Designing a nanobody against a DNA-binding response regulator

The target was a DNA-binding response regulator from Pseudomonadota.

Target sequence: MKKIRLWIADDHAVVRNGLCKIANATPDLRVIGESQDGTETLKAIQRKDIDVLLLDLSMPAGGIDLIPLLLNERPGLRILVLSMHTEPQIAARTIKVGASGYITKDAEVVLLISAVREVAGGGHFLEPRLADALLFEHVGSNKPLLSSLTSREREILERFASAESLTSIAASLGCSAKTVSVHKSRLMRKLNIKSNAELFQYAMRHGLGRT

Starting nanobody, numbered sequentially rather than by an antibody scheme: QVQLVESGGGSVQAGGSLRLSCAASGNIGSFYMAGWFRQAPGKEREGVAALVLKTGTTYYADSVKGRFTVSLDNAKNTVYLQMNSLKPEDTALYYCAAVEDSSDLYLEIFGGKWYWGQGTQVTVSA

Here is the predicted structure of the unmutated complex.
Amino acid sequence: MKKIRLWIADDHAVVRNGLCKIANATPDLRVIGESQDGTETLKAIQRKDIDVLLLDLSMPAGGIDLIPLLLNERPGLRILVLSMHTEPQIAARTIKVGASGYITKDAEVVLLISAVREVAGGGHFLEPRLADALLFEHVGSNKPLLSSLTSREREILERFASAESLTSIAASLGCSAKTVSVHKSRLMRKLNIKSNAELFQYAMRHGLGRT
Amino acid sequence: QVQLVESGGGSVQAGGSLRLSCAASGNIGSFYMAGWFRQAPGKEREGVAALVLKTGTTYYADSVKGRFTVSLDNAKNTVYLQMNSLKPEDTALYYCAAVEDSSDLYLEIFGGKWYWGQGTQVTVSA
Repeated sequence: MKKIRLWIADDHAVVRNGLCKIANATPDLRVIGESQDGTETLKAIQRKDIDVLLLDLSMPAGGIDLIPLLLNERPGLRILVLSMHTEPQIAARTIKVGASGYITKDAEVVLLISAVREVAGGGHFLEPRLADALLFEHVGSNKPLLSSLTSREREILERFASAESLTSIAASLGCSAKTVSVHKSRLMRKLNIKSNAELFQYAMRHGLGRT
Repeated sequence: QVQLVESGGGSVQAGGSLRLSCAASGNIGSFYMAGWFRQAPGKEREGVAALVLKTGTTYYADSVKGRFTVSLDNAKNTVYLQMNSLKPEDTALYYCAAVEDSSDLYLEIFGGKWYWGQGTQVTVSA
């Protein structure tokens, strides 16, 4: 079983210890390291094979502004923010700057594990009570969100637009055809696209296929 | 295709009441959230009141709390907005809207498919 490699960036030892215990009790999770400030975190993402970064917003040299810096250094990094802040607006701002998910520190362990798995799989996560508030405050939009695609989803879309089969894409990416199919389903939902023909037309209009 | 049809709009004097209805062509209970949004001339569309269909949890804009009530009638497949103590500032085009039930709420916020009614006008005179 391939384990999800977690990095914990938080300056509170009790939180880090608790997260390590949760991960050690969870068969598909593995903590590969910890950091206590933004400087250590920046070094870690450059040198370690991190699948998901669990990021506290309140540590030294941290905060929401650290997220763009991390993504500038590693654009495909998956960041799950773990925060004491319950305000929906903070969660929304955090996601807007590139976080893959946001969950509060008082969330149930089952929810945290689910969030880690979703983010590791290339998806996004928002704690349901925050999501409800944002759904109400956000006046729905039908605009496709190409910028919401992960690096993996973008690559699959580009290869699909170049007329590669799912099997060929899977071979190129070193994963199963089922895994490619799951990512493709997720990117189609993000773009509000329901058929292969519609997806191909979308990709062509946005210049994503090879000419 | 799901269609949402609003009714119950009209003109009323300040202090009056109106009840808006939103009838759905499909099973409204299959959505995650349904509710009411409004847009006054020259303003952005804003949420007024909404209901999470599976839990019954309700949300209200601060400007309408205590005056407006959102409710669901499952038997009639209809969402209602009871508007009491109406003020001229409540004058707007009111829309019924619903968002699909999905296992990934993040996607519903940023790219989910919302179903919108055509709107019903509410005008409150001083």

All structures and the effects of all substitutions were computed, not measured.

Step 1 made Leu105→Pro and Glu108→Arg in the nanobody's CDR3 loop. Versus the starting design, the pair was predicted to bind better. Leu105 had rested against target Ala131, whereas proline only grazed target His124, Leu126 and Ala131. Position 108 brushed target Leu135 before and after. The pose shifted, bringing the nanobody's framework Phe37 against target Phe136, so the gain may have come from how the whole binder sat. This variant became the running best.

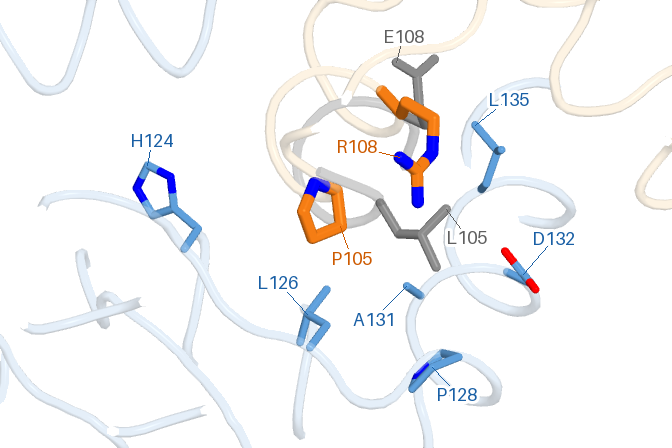
Leu105→Pro and Glu108→Arg near target His124, Leu126, Ala131 and Leu135, with old side chains gray, new ones orange and target residues blue. These views use one predicted model apiece and draw its polar contacts as dashes; the text goes by what most predictions agree on, which may be fewer bonds.

Step 2 combined Tyr32→Trp in CDR1 with Asp104→Asn in CDR3. The predicted consequence was weakened binding. In a shifted pose, tryptophan kept the hydrogen bond to target Asp132 but left target Leu135, while Asn104 lost the aspartate's hydrogen bond to target His124. Either loss could have mattered, and neither substitution was kept.

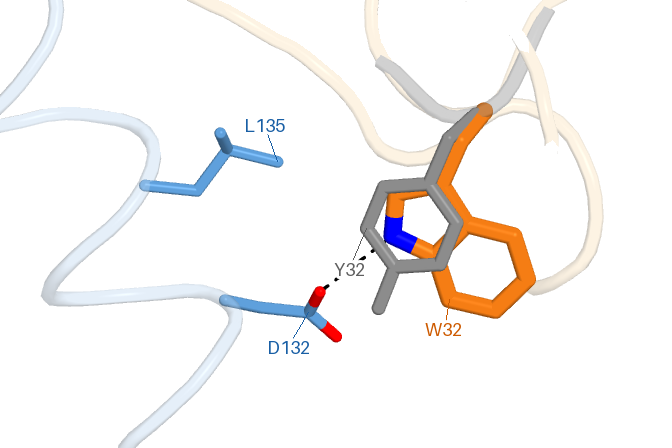
Tyr32→Trp beside target Asp132 and Leu135, with the old binder laid onto the new pose.

Step 3 tried Pro105→Phe. The computed guess was that it left binding essentially unchanged. The ring lay against target His124, Phe125, Leu126 and Ala131, where proline had made only glancing contact. Fuller contact brought no evident benefit, and Pro105 stayed.

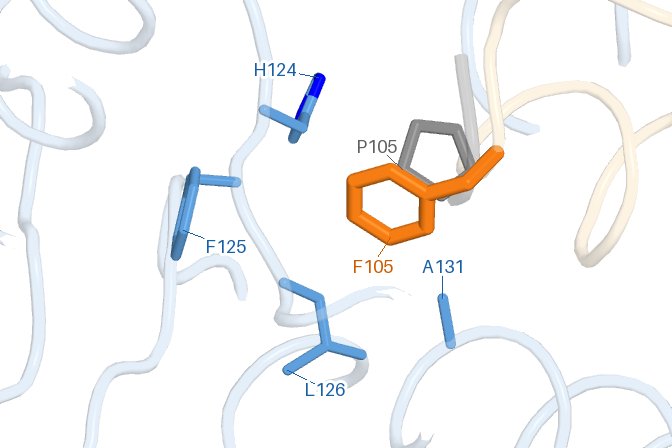
Pro105→Phe beside target His124, Phe125, Leu126 and Ala131.

Step 4 made Tyr106→Phe in CDR3. With it included, the binder was expected to outbind the running best. Tyrosine had touched target Ile95, His124 and Leu126 and hydrogen-bonded to the target backbone at Ala99, Ser100 and Gly101. Phenylalanine gave up those bonds and nestled against target Ile95, Ser100 and His124, while binder Pro105 settled onto that histidine. Burying a hydroxyl means stripping away its water, a cost the bonds perhaps had not repaid. Phe106 was carried forward.

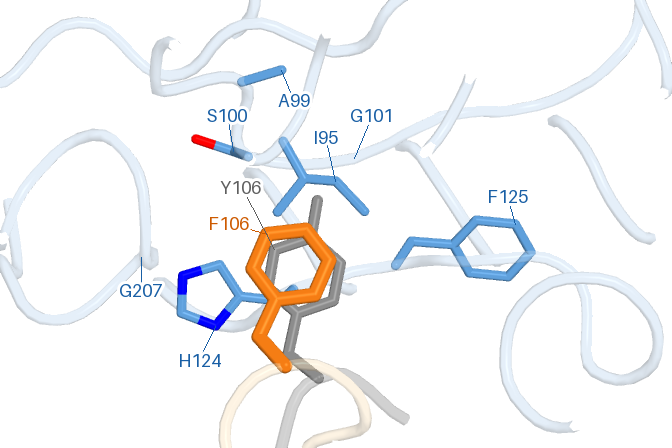
Tyr106→Phe among target Ile95, Ala99, Ser100, Gly101 and His124.

Step 5 paired Asp104→Arg with Arg108→Lys. Versus the running best, this variant bound far worse in the prediction. Lysine met target Leu135 as arginine had, but Arg104 lost the hold on target His124. Binder Phe106 also parted from target Ser100, and binder Ile109 from target Leu135. The charge reversal at 104 seemed the likelier cause, though it was not tested alone. Both were discarded.

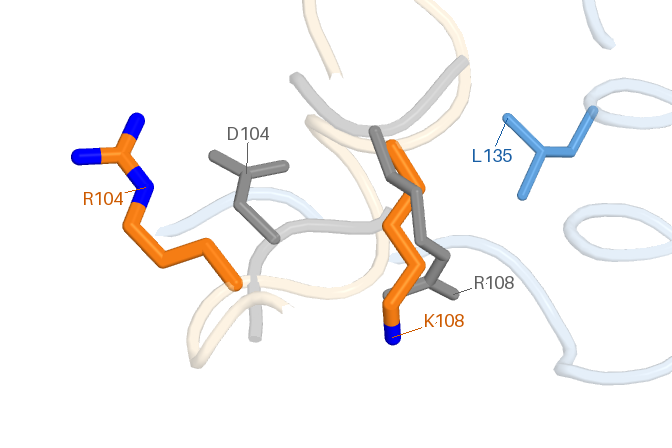
Asp104→Arg and Arg108→Lys with target Leu135, the old binder laid onto the new pose.

Step 6 introduced Phe106→Ile and Phe110→Trp, both in CDR3. The modelled consequence was preserved binding. Isoleucine still reached target Ile95 and His124, trading Ser100 for Leu126. Position 110 moved from target Ile95 and His138 to Ala92, Ile95 and Lys96. Keeping both positions hydrophobic apparently sufficed here, even though Tyr59 in the binder's CDR2 lost its hydrogen bond to target Asp132. The running best was unchanged.

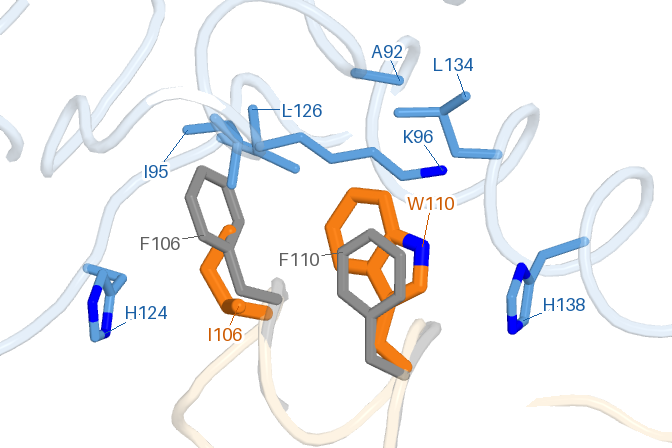
Phe106→Ile and Phe110→Trp near target Ala92, Ile95, Lys96 and His124, with the old binder laid onto the new pose.

Step 7 joined Met33→His in CDR1 with Asp104→Gly. The computed guess was that they greatly weakened binding. Met33 had lain against target Asp132, Leu135 and Phe136, and Asp104 had bonded to target His124. The variant could not be placed reliably, so its contacts were unknown. A polar ring on a largely greasy helix face, or a loop loosened by glycine, might have been responsible. Neither was retained.

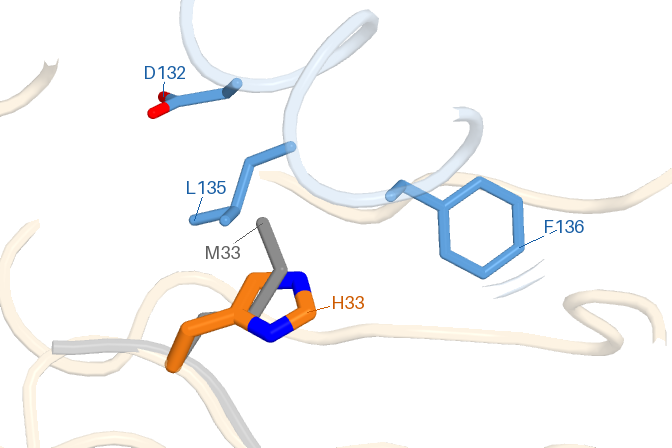
Met33→His near target Asp132, Leu135 and Phe136, with the variant laid onto the earlier design's pose.

Step 8 made Gly29→Ser in CDR1 and Asp104→Asn. As long as both were included, the binder was expected to fall far short of the running best. Position 29 had no lasting target contact in either form. Asn104 merely skimmed target Glu118 and His124 without the aspartate's hydrogen bond, the pose moved, and binder Pro105 slipped off that histidine. This again suggested a role for Asp104, although serine could have altered CDR1's shape. The pair was dropped.

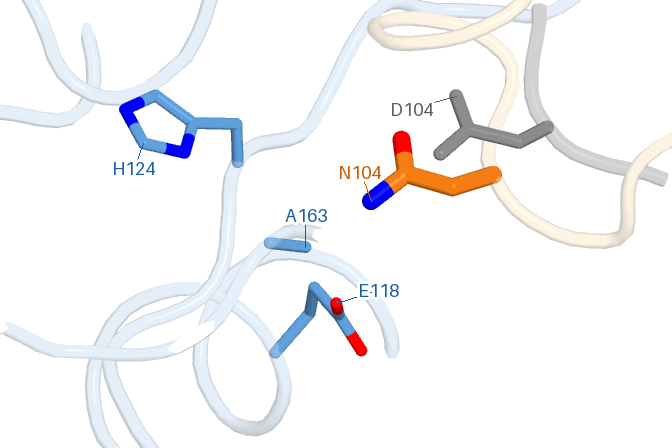
Asp104→Asn near target Glu118, His124 and Ala163.

Step 9 combined Tyr32→Thr with Ala50→Lys in CDR2. Versus the running best, predicted binding was far worse, and no dependable pose emerged. Tyr32 had engaged target Asp132 and Leu135, and Ala50 had sat against target Phe136. Threonine may have been too short for the first site, or lysine too long and charged for the second. Both were set aside.

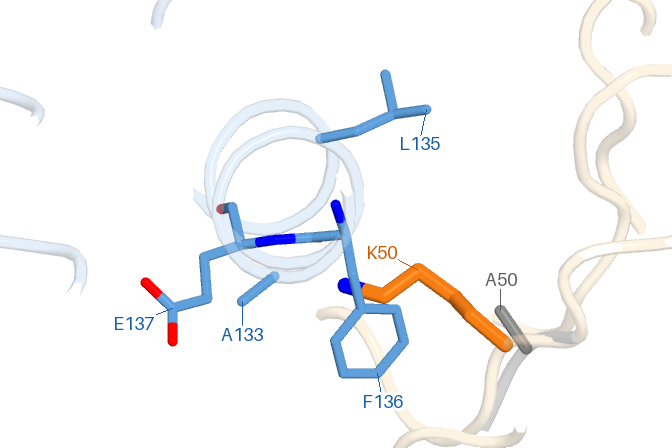
Ala50→Lys near target Ala133, Leu135, Phe136 and Glu137, with the variant laid onto the earlier design's pose.

Step 10 tested Gly111→Val in CDR3. The computed consequence was weakened binding. Glycine had made no consistent contact, and valine gained only a light touch on target Leu146 while binder Pro105 lost its packing against target His124. A branched residue may have restricted a loop shape that glycine allowed. Gly111 remained.

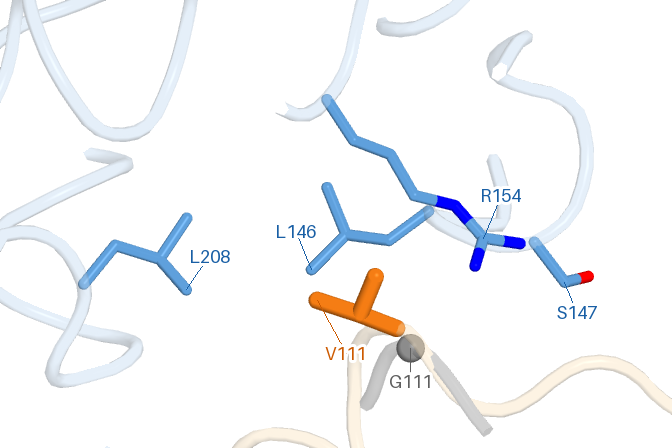
Gly111→Val near target Leu146, Ser147, Arg154 and Leu208.

Step 11 tried Phe106→Thr. The prediction suggested that it weakened binding. Threonine still met target Ile95 and His124 but not Ser100, and binder Tyr59 lost its hydrogen bond to target Asp132. The small, partly polar side chain probably filled the site less well than the ring, and it was not adopted.

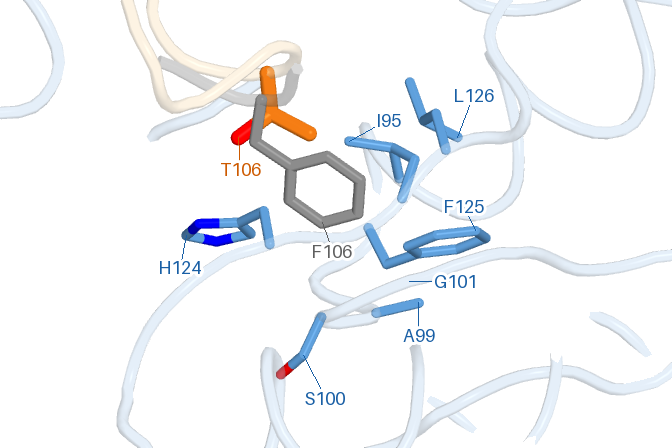
Phe106→Thr among target Ile95, Ser100, His124 and Leu126.

Step 12 made Phe106→Lys. With lysine included, the binder was expected to underperform the running best by a wide margin. No trustworthy pose was found. Placing a charge where the ring had covered target Ile95, Ser100 and His124 was plausibly too costly, and phenylalanine stayed.

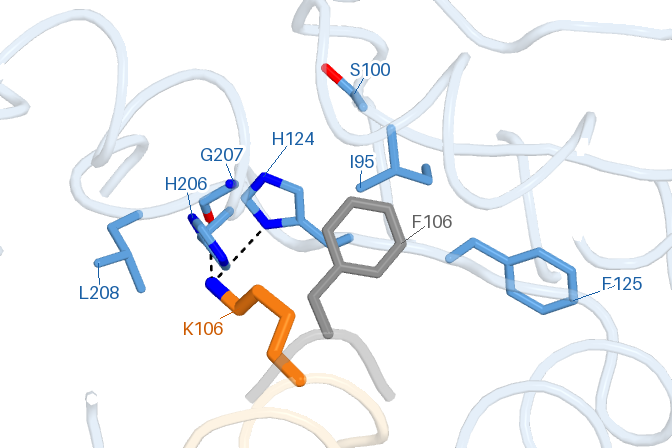
Phe106→Lys with target Ile95, Ser100, His124 and His206.

Step 13 tested Phe106→Gln. Versus the running best, it was modelled to bind far worse, and it too could not be positioned with confidence. Because glutamine is neutral, the result suggested that polarity, even without charge, suited the site beside target Ile95 poorly. The substitution was discarded.

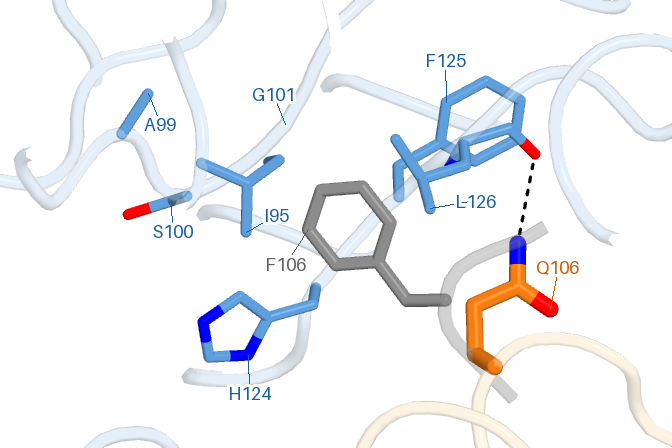
Phe106→Gln with target Ile95, Ser100, His124 and Leu126.

Step 14 paired Tyr59→Asp with Phe110→Asn. The predicted consequence was greatly weakened binding, with no reliable structure to inspect. Tyr59 had engaged target Asp132 and Phe136, and Phe110 had covered target Ile95 and His138. Aspartate could have repelled target Asp132, and asparagine offered little nonpolar surface, but their effects could not be separated. Neither was kept.

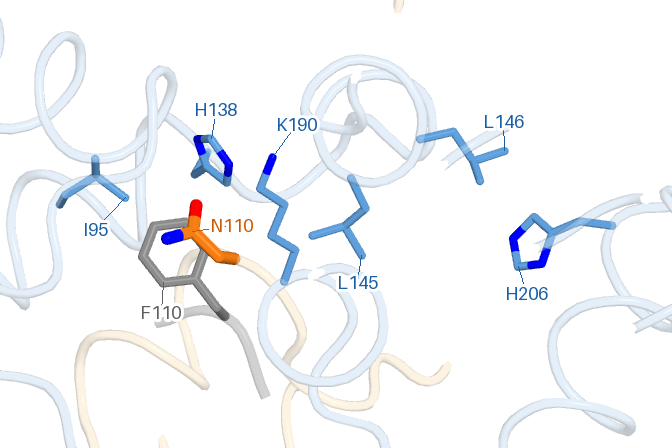
Phe110→Asn with target Ile95, His138, Leu145 and His206.

Step 15 introduced Asp104→Asn and Phe106→Asn. The computed guess was that they sharply weakened binding. Position 104 let go of target His124, and Asn106 exchanged the ring's packing for a hydrogen bond to that residue's backbone. Binder Phe110 gained contact with the same histidine, but Pro105 lost it, and binder Tyr59 no longer bonded to target Asp132. The new contacts apparently could not replace the old, and the running best stood.

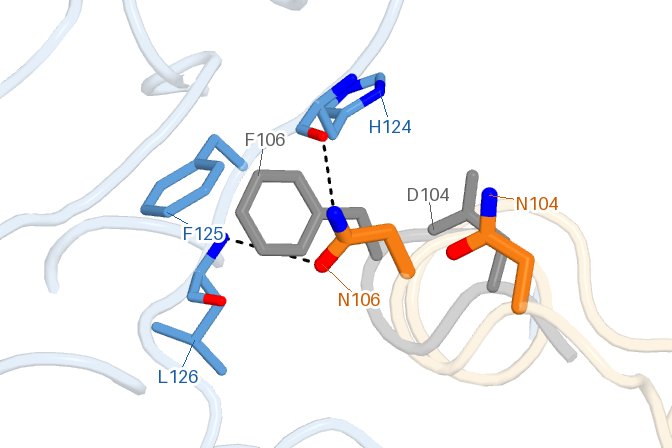
Asp104→Asn and Phe106→Asn near target His124, Phe125 and Leu126, with the old binder laid onto the new pose.

Step 16 combined Tyr32→Ser with Phe106→Leu. As long as it carried both, the binder was expected to trail far behind the running best. Serine lost the hydrogen bond to target Asp132 and scarcely reached Leu135, while leucine kept target Ile95 and His124 but lost Ser100. Binder Arg108 gained a salt bridge to target Asp132 as binder Tyr59 lost its bond there. Since leucine preserved much of the packing, removing Tyr32 was the more likely cause, though unproven. Both were dropped.

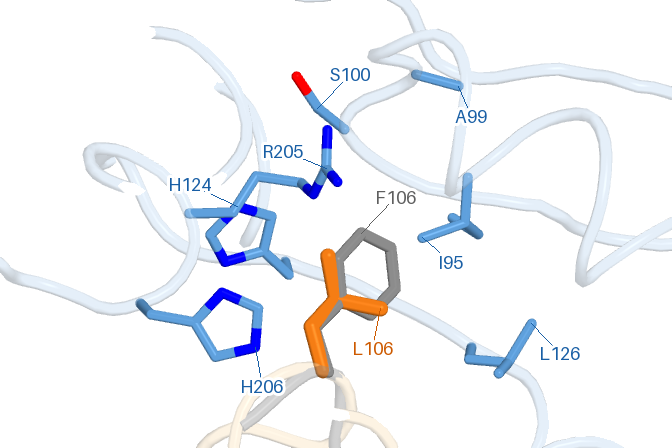
Phe106→Leu among target Ile95, Ser100, His124 and Leu126.

Step 17 made Leu107→Arg and Phe110→Tyr in CDR3. Versus the running best, the pair was predicted to bind better. Leu107 had lacked a stable target contact, whereas arginine formed a salt bridge with target Glu158. Tyr110 kept the ring's contacts with target Ile95 and His138 and added His206. Either extension of the interface could have helped, and both were carried forward.

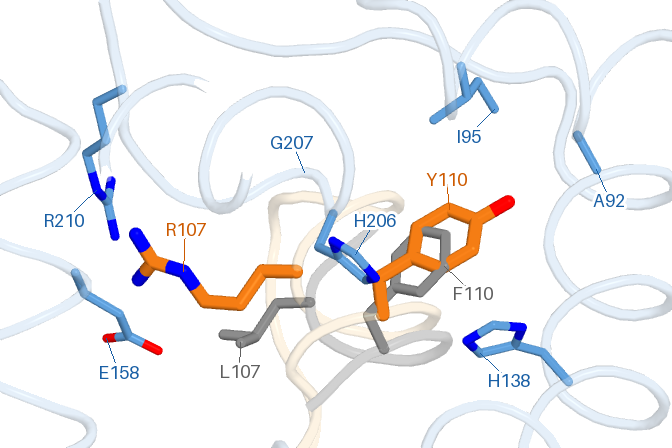
Leu107→Arg and Phe110→Tyr near target Ile95, His138, Glu158 and His206.

The best design overall carried Leu105→Pro, Tyr106→Phe, Leu107→Arg, Glu108→Arg and Phe110→Tyr. It was predicted to bind far better than the start, with moderate confidence in its modelled interface.

Final sequence: QVQLVESGGGSVQAGGSLRLSCAASGNIGSFYMAGWFRQAPGKEREGVAALVLKTGTTYYADSVKGRFTVSLDNAKNTVYLQMNSLKPEDTALYYCAAVEDSSDPFRRIYGGKWYWGQGTQVTVSA

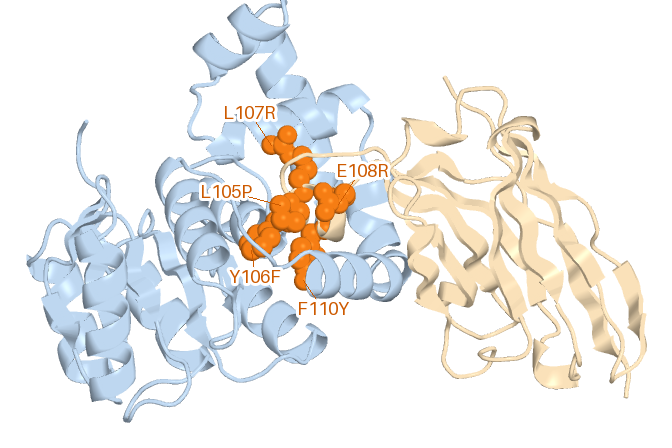
The whole final complex, with the target pale blue, the binder pale orange and side chains that differ from the start as orange spheres.

The predictions favored a binder that covered the target's helical face from Asp132 to Val139 with mostly nonpolar side chains. Binder Met33, Ala50, Tyr59, Ile109 and Trp114 surrounded target Leu135 and Phe136, framework Phe37 and Trp116 met target Val139, and binder Tyr32 hydrogen-bonded to target Asp132.

In CDR3, they favored a hydrophobic residue at 106 against target Ile95 and His124, with phenylalanine the best supported choice. Position 105 accepted proline or phenylalanine, and glycine did better than valine at 111. Paired substitutions gave less direct support to aspartate at 104 for target His124, arginine at 107 for target Glu158, and an aromatic ring at 110 for target Ile95.

The clearest things to avoid were lysine, glutamine and small polar residues at 106. Predicted binding also fell in every pair that replaced binder Tyr32 or Asp104, or put a charge at 50 or 59. An added contact or hydrogen bond did not by itself guarantee a predicted gain.